# Ranking nanobody variants against a phosphopantetheine attachment site

The target is a phosphopantetheine attachment site from Bacteroidia, possibly one domain of a larger protein.

Target sequence: MDLKEFIEKFAEVIEVEDIESLNGDTDFRDLDEWSSLSVMLLVAFFDEEFEKEIGDSAIKECSTIEDLYKIAIG

Starting nanobody, numbered sequentially along the chain: QVQLVESGGGMVQPGGSLRLSCAASGFISGISVESWVRRAPGKGPEWVSTILLSRGLIDYADSVKGRFTISRDNAKNTLYLQMNSLKPEDTALYYCAKIVISKRGIDHYWGQGTQVTVSS

The two are predicted to dock like this:
Amino acid sequence: MDLKEFIEKFAEVIEVEDIESLNGDTDFRDLDEWSSLSVMLLVAFFDEEFEKEIGDSAIKECSTIEDLYKIAIG
Amino acid sequence: QVQLVESGGGMVQPGGSLRLSCAASGFISGISVESWVRRAPGKGPEWVSTILLSRGLIDYADSVKGRFTISRDNAKNTLYLQMNSLKPEDTALYYCAKIVISKRGIDHYWGQGTQVTVSS
Repeated sequence: MDLKEFIEKFAEVIEVEDIESLNGDTDFRDLDEWSSLSVMLLVAFFDEEFEKEIGDSAIKECSTIEDLYKIAIG
Repeated sequence: QVQLVESGGGMVQPGGSLRLSCAASGFISGISVESWVRRAPGKGPEWVSTILLSRGLIDYADSVKGRFTISRDNAKNTLYLQMNSLKPEDTALYYCAKIVISKRGIDHYWGQGTQVTVSS
């Protein structure tokens, strides 16, 4: 999965309305759609798509969508 | 298709308890994130609680923390919300929601809601 595809799936998971505004440098915590539910959705997404357990500490180290992507492919 | 049906709402005095149920019918493969959301009269939706059972993750809105407990019975495919120490501000239409994440994409399911009314 490349970064463009990851951003599209991330937007679907978090329910971002303006997908066109997203890129790898986007700080996901600045999104209006970001909520306490988003962390659980992201954990479920990583489990299903990448078979990786991403914990709260790993998410705390990330700021941008590309940071999450690097964990997904790493 | 997945269909969600809530039940267990009703009228109760302040300080009382209710248990809401959300029975799911049908099947779709993937990882489910399940939530309770409420809508008070004249207000928008307010998130109440979420469970991701596969990882043992549970969280609550601050307004209900310590009073409400979310749980799930996998054998019955049923989500529960135990509501204790109910307050008038808990009066709302309570919806269950299910987000299923699979290789095919992400599907969102909502029930029609069950009414909870807390008044003396």

All structures and binding effects here are computed, and would need experiments to confirm them.

Mutant 1. Changing the binder from L to Y at position 52 and S to K at position 102 is predicted to have little effect on affinity. In CDR2, Y52 keeps the leucine's contacts with target V43 and A44 and adds a hydrogen bond to D47. In CDR3, K102 only grazes target E48 and E49, as serine does. The extra bond brings no evident benefit, and the starting design is retained.

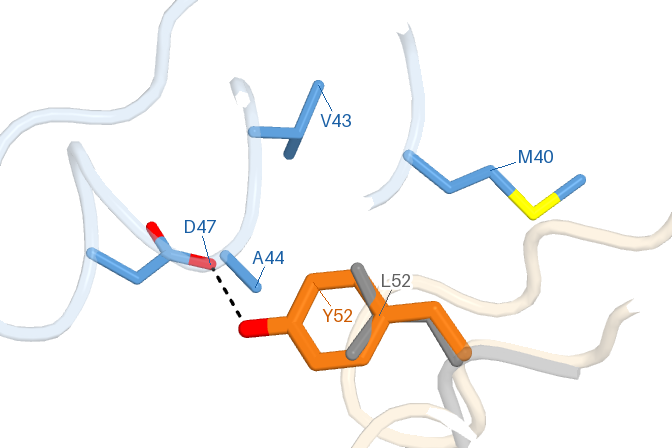
L to Y at position 52, with the old side chain in gray, the new one in orange, and target M40, V43, A44 and D47 in blue. Throughout, dashed lines are the polar contacts of just the one model drawn; the discussion ignores those that don't recur across predictions.

Mutant 2. D to M at position 59 gives about the same predicted affinity. The CDR2 aspartate hardly reaches target S36 and M40, whereas methionine rests against M40. Binder S32 and W47 gain contacts too, but binder I31 loses its hold on target A44, D47 and E48. These changes may cancel, and the mutation is not kept.

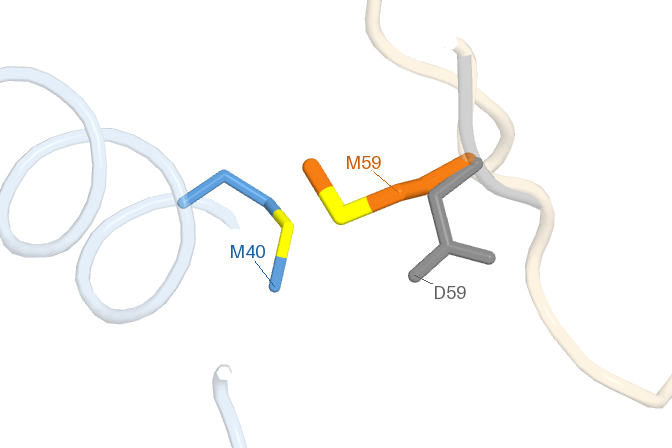
D to M at position 59 beside target M40, with the old binder superimposed on the new pose.

Mutant 3. With D to W at position 59, the modelled complex weakens. Tryptophan also reaches target M40, but binder L57 loses that residue, binder L52 loses target V43, and binder R55 gives up its salt bridge to target D47. The bulky ring probably disturbs its CDR2 neighbours in a way that flexible methionine does not. D59 stays.

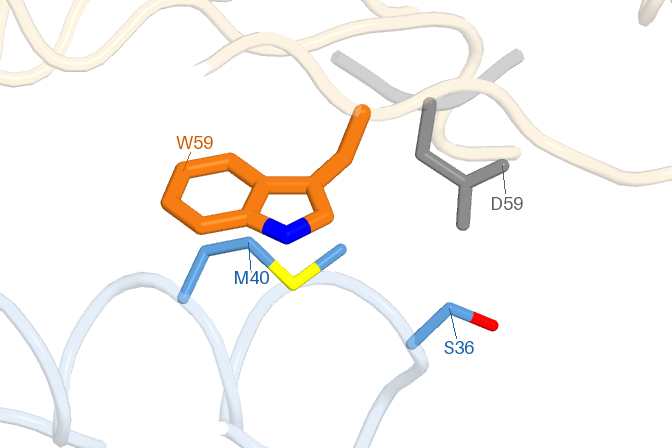
D to W at position 59, with target S36 and M40.

Mutant 4. Carrying V to I at position 33 and I to V at position 106, this mutant is modelled as roughly equal to the best design so far. In CDR1, I33 keeps target L41 and extends to A44. In CDR3, V106 preserves the contacts with target E12 and V13, including a hydrogen bond from its own backbone to E12. These small changes in size seem tolerated, but neither is adopted.

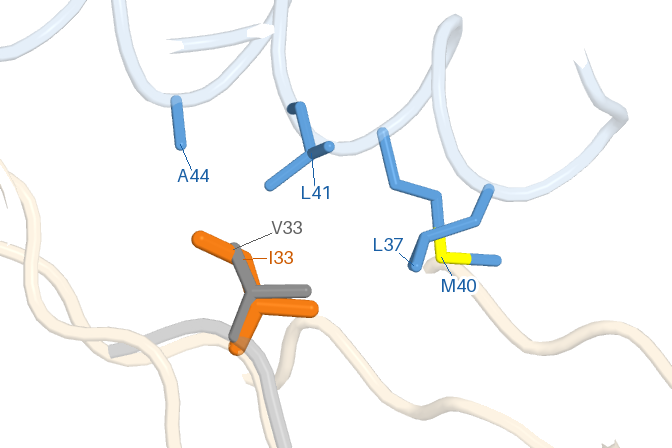
V to I at position 33, with target L37, M40, L41 and A44.

Mutant 5. I to Q at position 101 and I to H at position 106 make predicted binding far weaker. Binder I101 normally lies against target L41, A44, F45 and E48, and binder I106 against target E12 and V13. The mutant cannot be placed reliably, so its contacts are unknown. Putting polar groups against a largely nonpolar surface may be costly, but the two effects cannot be separated. Both mutations are dropped.

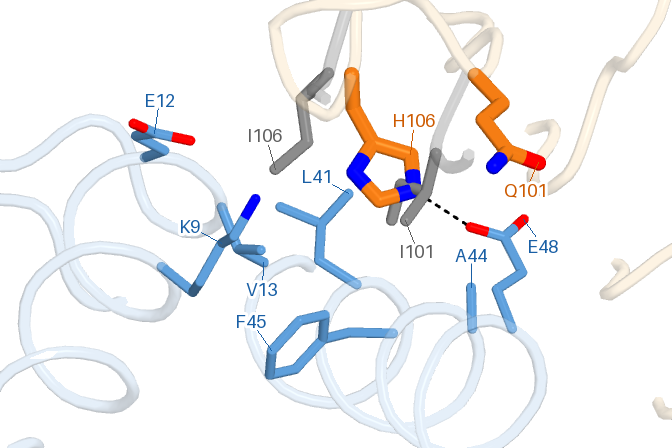
I to Q at position 101 and I to H at position 106, with target K9, E12, V13, L41, A44, F45 and E48.

Mutant 6. For V to W at position 33, the prediction flags a large loss of affinity. Valine sits against target L41, while the tryptophan mutant has no dependable bound structure. Since isoleucine is accommodated here, the likely problem is too little room for an indole ring against the target helix. V33 stays.

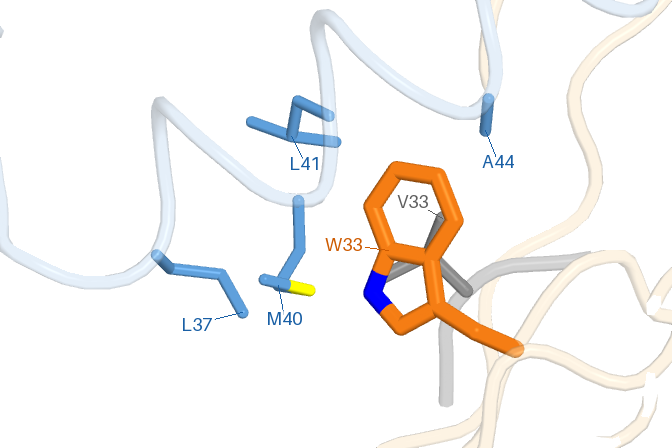
V to W at position 33, with target L37, M40, L41 and A44.

Mutant 7. I to D at position 106 leaves predicted affinity about level. Aspartate loses target V13 and brings a negative charge close to target E12, yet its backbone still hydrogen-bonds to E12. Such a bond needs no particular side chain, which may explain the tolerance. The mutation is not carried forward.

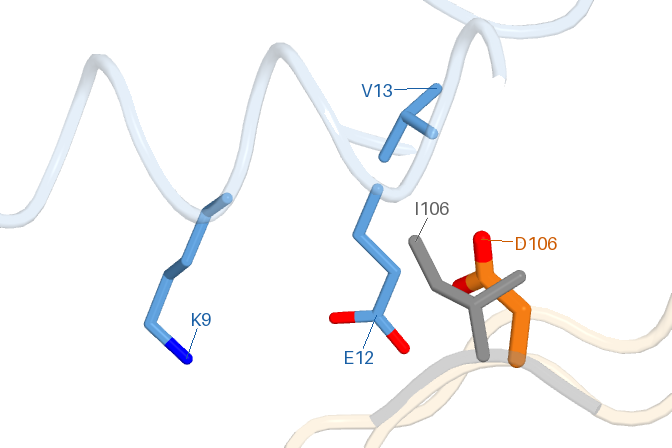
I to D at position 106, with target K9, E12 and V13.

Mutant 8. Owing to I to T at position 106 and D to Y at position 107, the complex is predicted to strengthen. T106 keeps the isoleucine's contacts with target E12 and V13, and neither residue at 107 consistently meets the target. Nearby, binder I101 gains target V13. The pair may seat CDR3 better, or removing an aspartate may ease repulsion from this acidic target, but neither mutation can be credited alone. This becomes the best design so far.

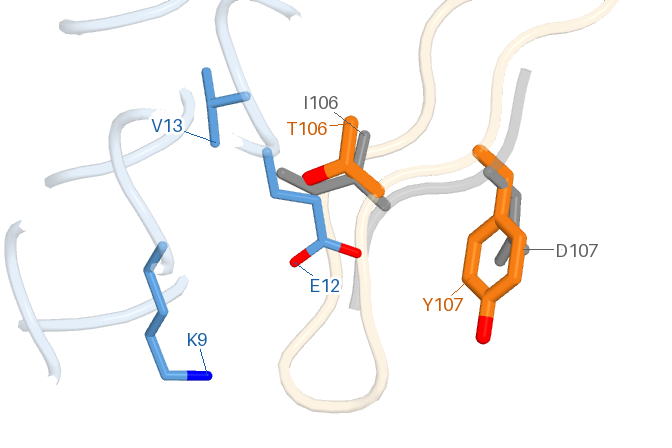
I to T at position 106 and D to Y at position 107, with target K9, E12 and V13.

Mutant 9. The mutant with S to R at position 35 is modelled as an improved binder. Serine at this CDR1 position scarcely reaches target L37, whereas the longer arginine lies against it. Binder I99 also gains L37, while binder W47, T50 and T106 lose target S36, L37 and V13, respectively. A better fit around L37 may outweigh those losses. R35 is carried forward.

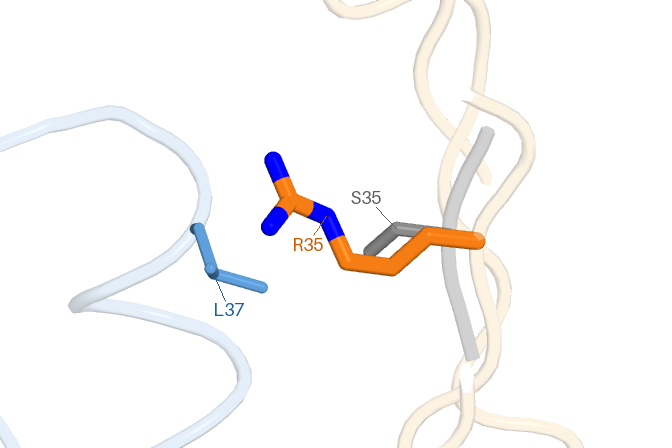
S to R at position 35, with target L37.

Mutant 10. H to R at position 108 makes computed binding stronger. The CDR3 histidine touches and hydrogen-bonds to E15, in a target loop. Arginine forms a salt bridge with E15 and adds hydrogen bonds to the target backbone at E12 and V13. Its long, positively charged side chain appears well suited to a carboxylate beside the carbonyls at a helix end. R108 joins the best design so far.

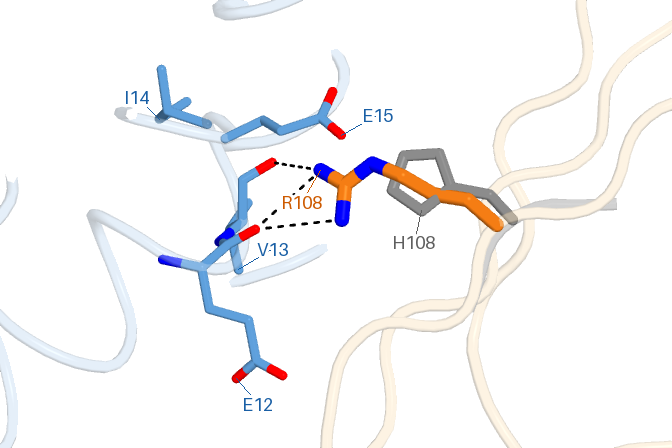
H to R at position 108, with target E12, V13, I14 and E15.

Mutant 11. G to N at position 30 with R to P at position 108 is flagged for a large predicted loss of affinity. Proline cannot replace the arginine's salt bridge or hydrogen bonds, and only brushes target E15. In CDR1, N30 loses the glycine's faint contact with target E48, and binder I101 comes away from target V13 and F45. Losing arginine is a plausible cause, though N30 may contribute. Neither mutation is kept.

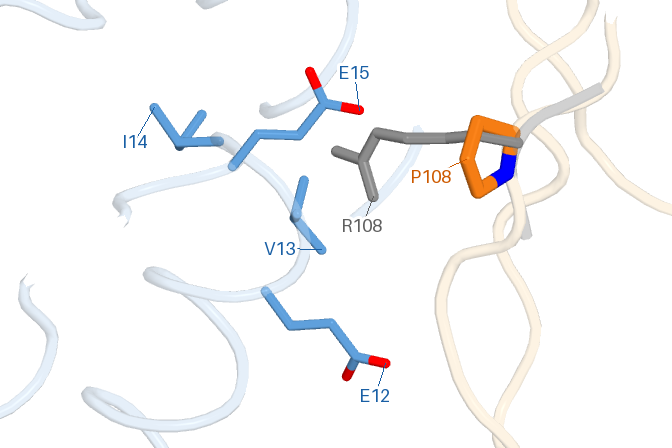
R to P at position 108, with target E12, V13, I14 and E15.

Mutant 12. R to S at position 35 and R to E at position 104 give a predicted affinity close to that of the best design so far. S35 largely withdraws from target L37, while binder W47 recovers target S36. Position 104 in CDR3 makes no lasting contact with either side chain. The contacts do not explain why undoing the mutation in mutant 9 costs so little here. Both arginines stay.

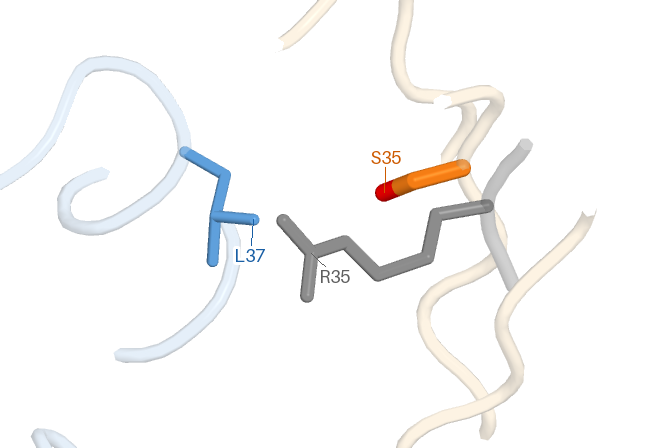
R to S at position 35, with target L37.

Mutant 13. With G to D at position 30 and T to H at position 106, the modelled complex weakens greatly. H106 touches target E12 and V13 but lacks the threonine's backbone hydrogen bond to E12, and D30 finds no stable partner. Binder I101 loses target V13, and binder R108 loses its bond to the target backbone at E12. Histidine may shift CDR3, and aspartate may be unwelcome near target E48, but their shares are unresolved. Both are discarded.

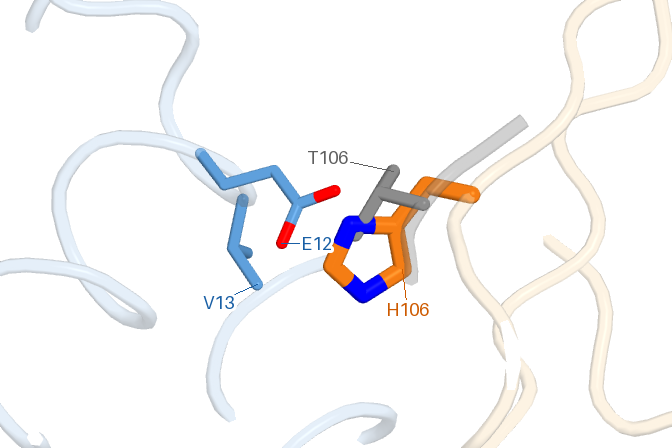
T to H at position 106, with target E12 and V13.

Mutant 14. Bearing I to P at position 31 and T to I at position 106, this mutant is predicted to be a poorer binder. In CDR1, P31 keeps target A44 and E48 but loses D47. I106 gains target V13 and forfeits the backbone hydrogen bond to E12, while binder I101 loses V13. Proline may constrain CDR1, or isoleucine may undo part of the gain in mutant 8. Neither is adopted.

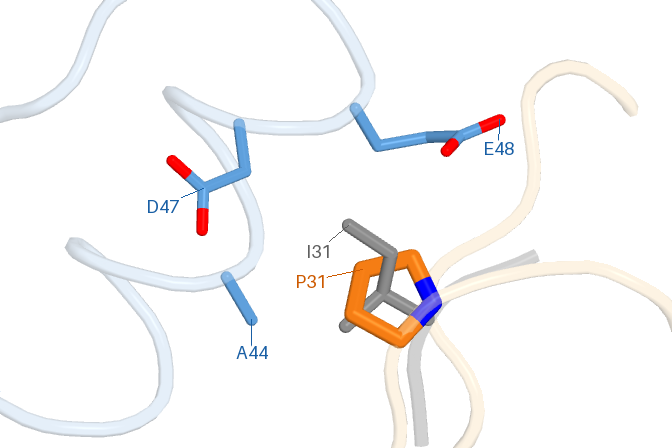
I to P at position 31, with target A44, D47 and E48.

Mutant 15. R to K at position 35 makes little difference to expected binding. Lysine lies against target L37 just as arginine does. Both offer a long hydrocarbon stem and a positive tip, suggesting that this contact does not depend on the guanidinium group. R35 remains.

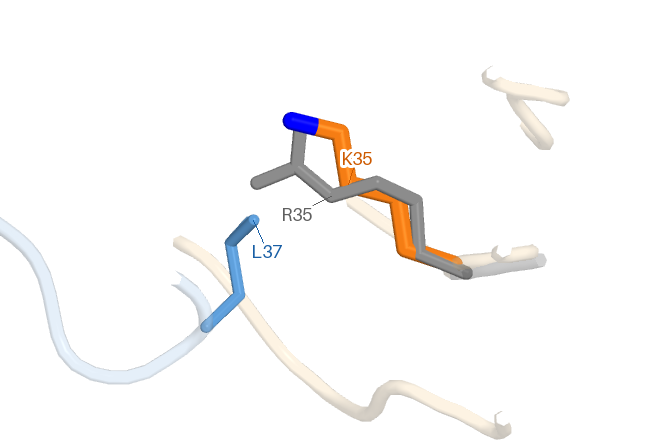
R to K at position 35, with target L37.

Mutant 16. For G to R at position 30, the prediction points to lower affinity. Glycine skims target E48, but arginine forms no persistent contact despite its complementary charge. Binder K103 gains hydrogen bonds to target K9 and E49, while binder I101 loses target V13. Glycine may allow a CDR1 shape that residues with side chains disfavor, which would also fit mutants 11 and 13. G30 stays.

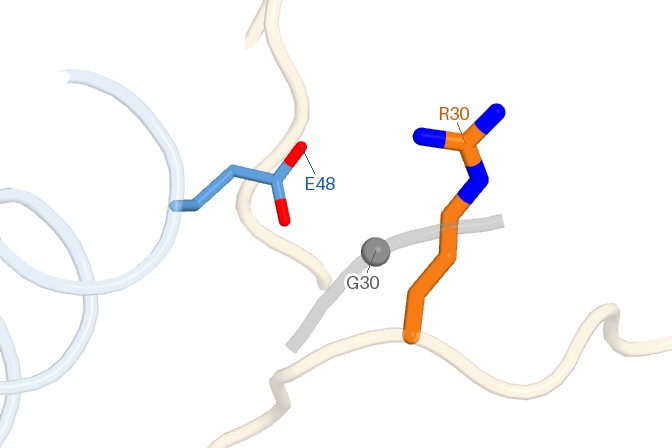
G to R at position 30, with target E48.

Mutant 17. I to E at position 101 leads to a predicted loss of affinity. Glutamate still touches target V13, A44 and F45, although it no longer meets E48. The likely cost is holding a negative charge among nonpolar side chains, close to an acidic target residue. Similar contacts can therefore hide a poorer chemical match. I101 is retained.

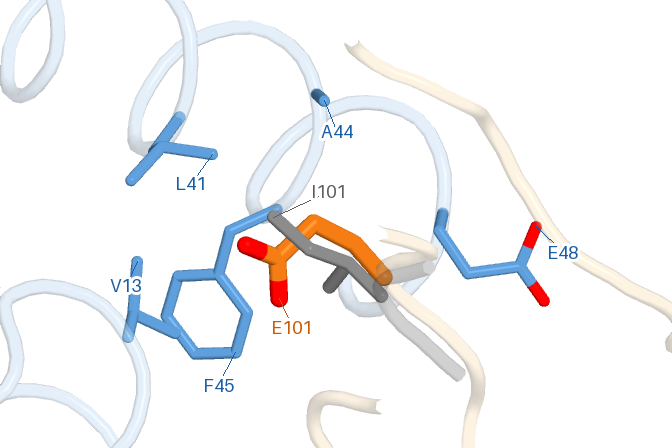
I to E at position 101, with target V13, L41, A44, F45 and E48.

Mutant 18. After I to V at position 101, the modelled complex holds about as well as before. Like glutamate, valine keeps target V13, A44 and F45 and loses E48, which suggests that charge explains the glutamate's penalty. Binder T106 also trades its packing against target E12 for V13, and binder R108 loses its bond to E12, with no clear net cost. The mutation is not adopted.

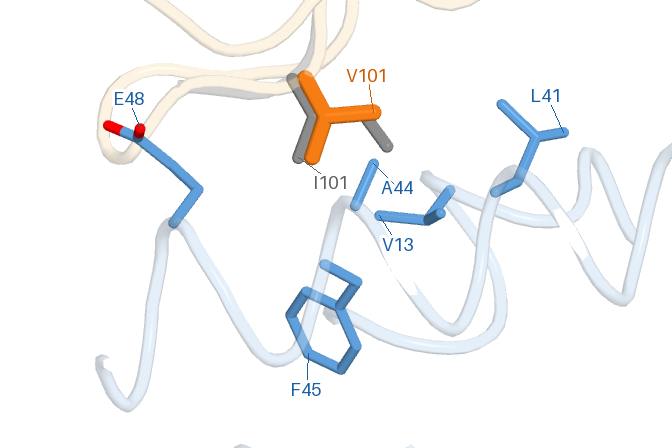
I to V at position 101, with target V13, L41, A44, F45 and E48.

The best design overall is mutant 10, which carries S to R at position 35, I to T at position 106, D to Y at position 107 and H to R at position 108. It is predicted to bind far better than the starting design, with moderate confidence in the modelled interface.

Final sequence: QVQLVESGGGMVQPGGSLRLSCAASGFISGISVERWVRRAPGKGPEWVSTILLSRGLIDYADSVKGRFTISRDNAKNTLYLQMNSLKPEDTALYYCAKIVISKRGTYRYWGQGTQVTVSS

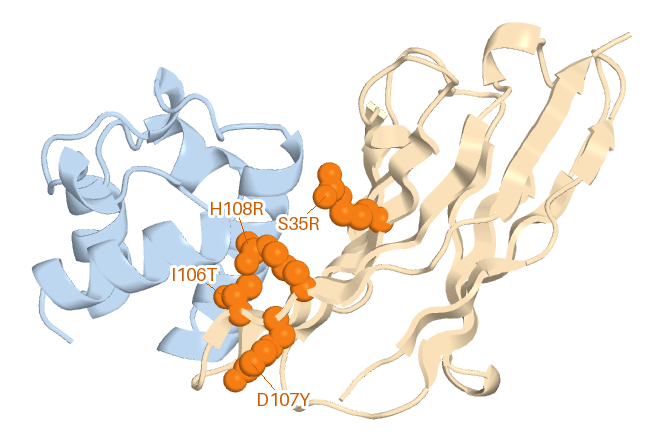
The final complex, with the target in pale blue, the binder in pale orange, and side chains that differ from the start as orange spheres.

Against this target, the predictions favor a nonpolar centre with positive residues at its acidic edges. Binder I31, V33, L52, L57, I99 and I101 cover the target's helical surface from L37 to E48. Position 101 suits isoleucine or valine, bridging target V13, A44 and F45, and position 33 suits a similarly compact side chain. At the edges, binder R55 pairs with target D47 and E53, while binder R108 engages target E15 and the neighbouring backbone. Arginine or lysine at position 35 reaches target L37, although the benefit may depend on context. Binder T106 and Y107 are favored as a pair, with the backbone at 106 bonded to target E12.

The predictions argue against tryptophan at binder position 33 or 59, a negative charge at 101, and replacing G30. Proline at 31 or 108, glutamine at 101 and histidine at 106 also warrant caution, though each appears only alongside another mutation.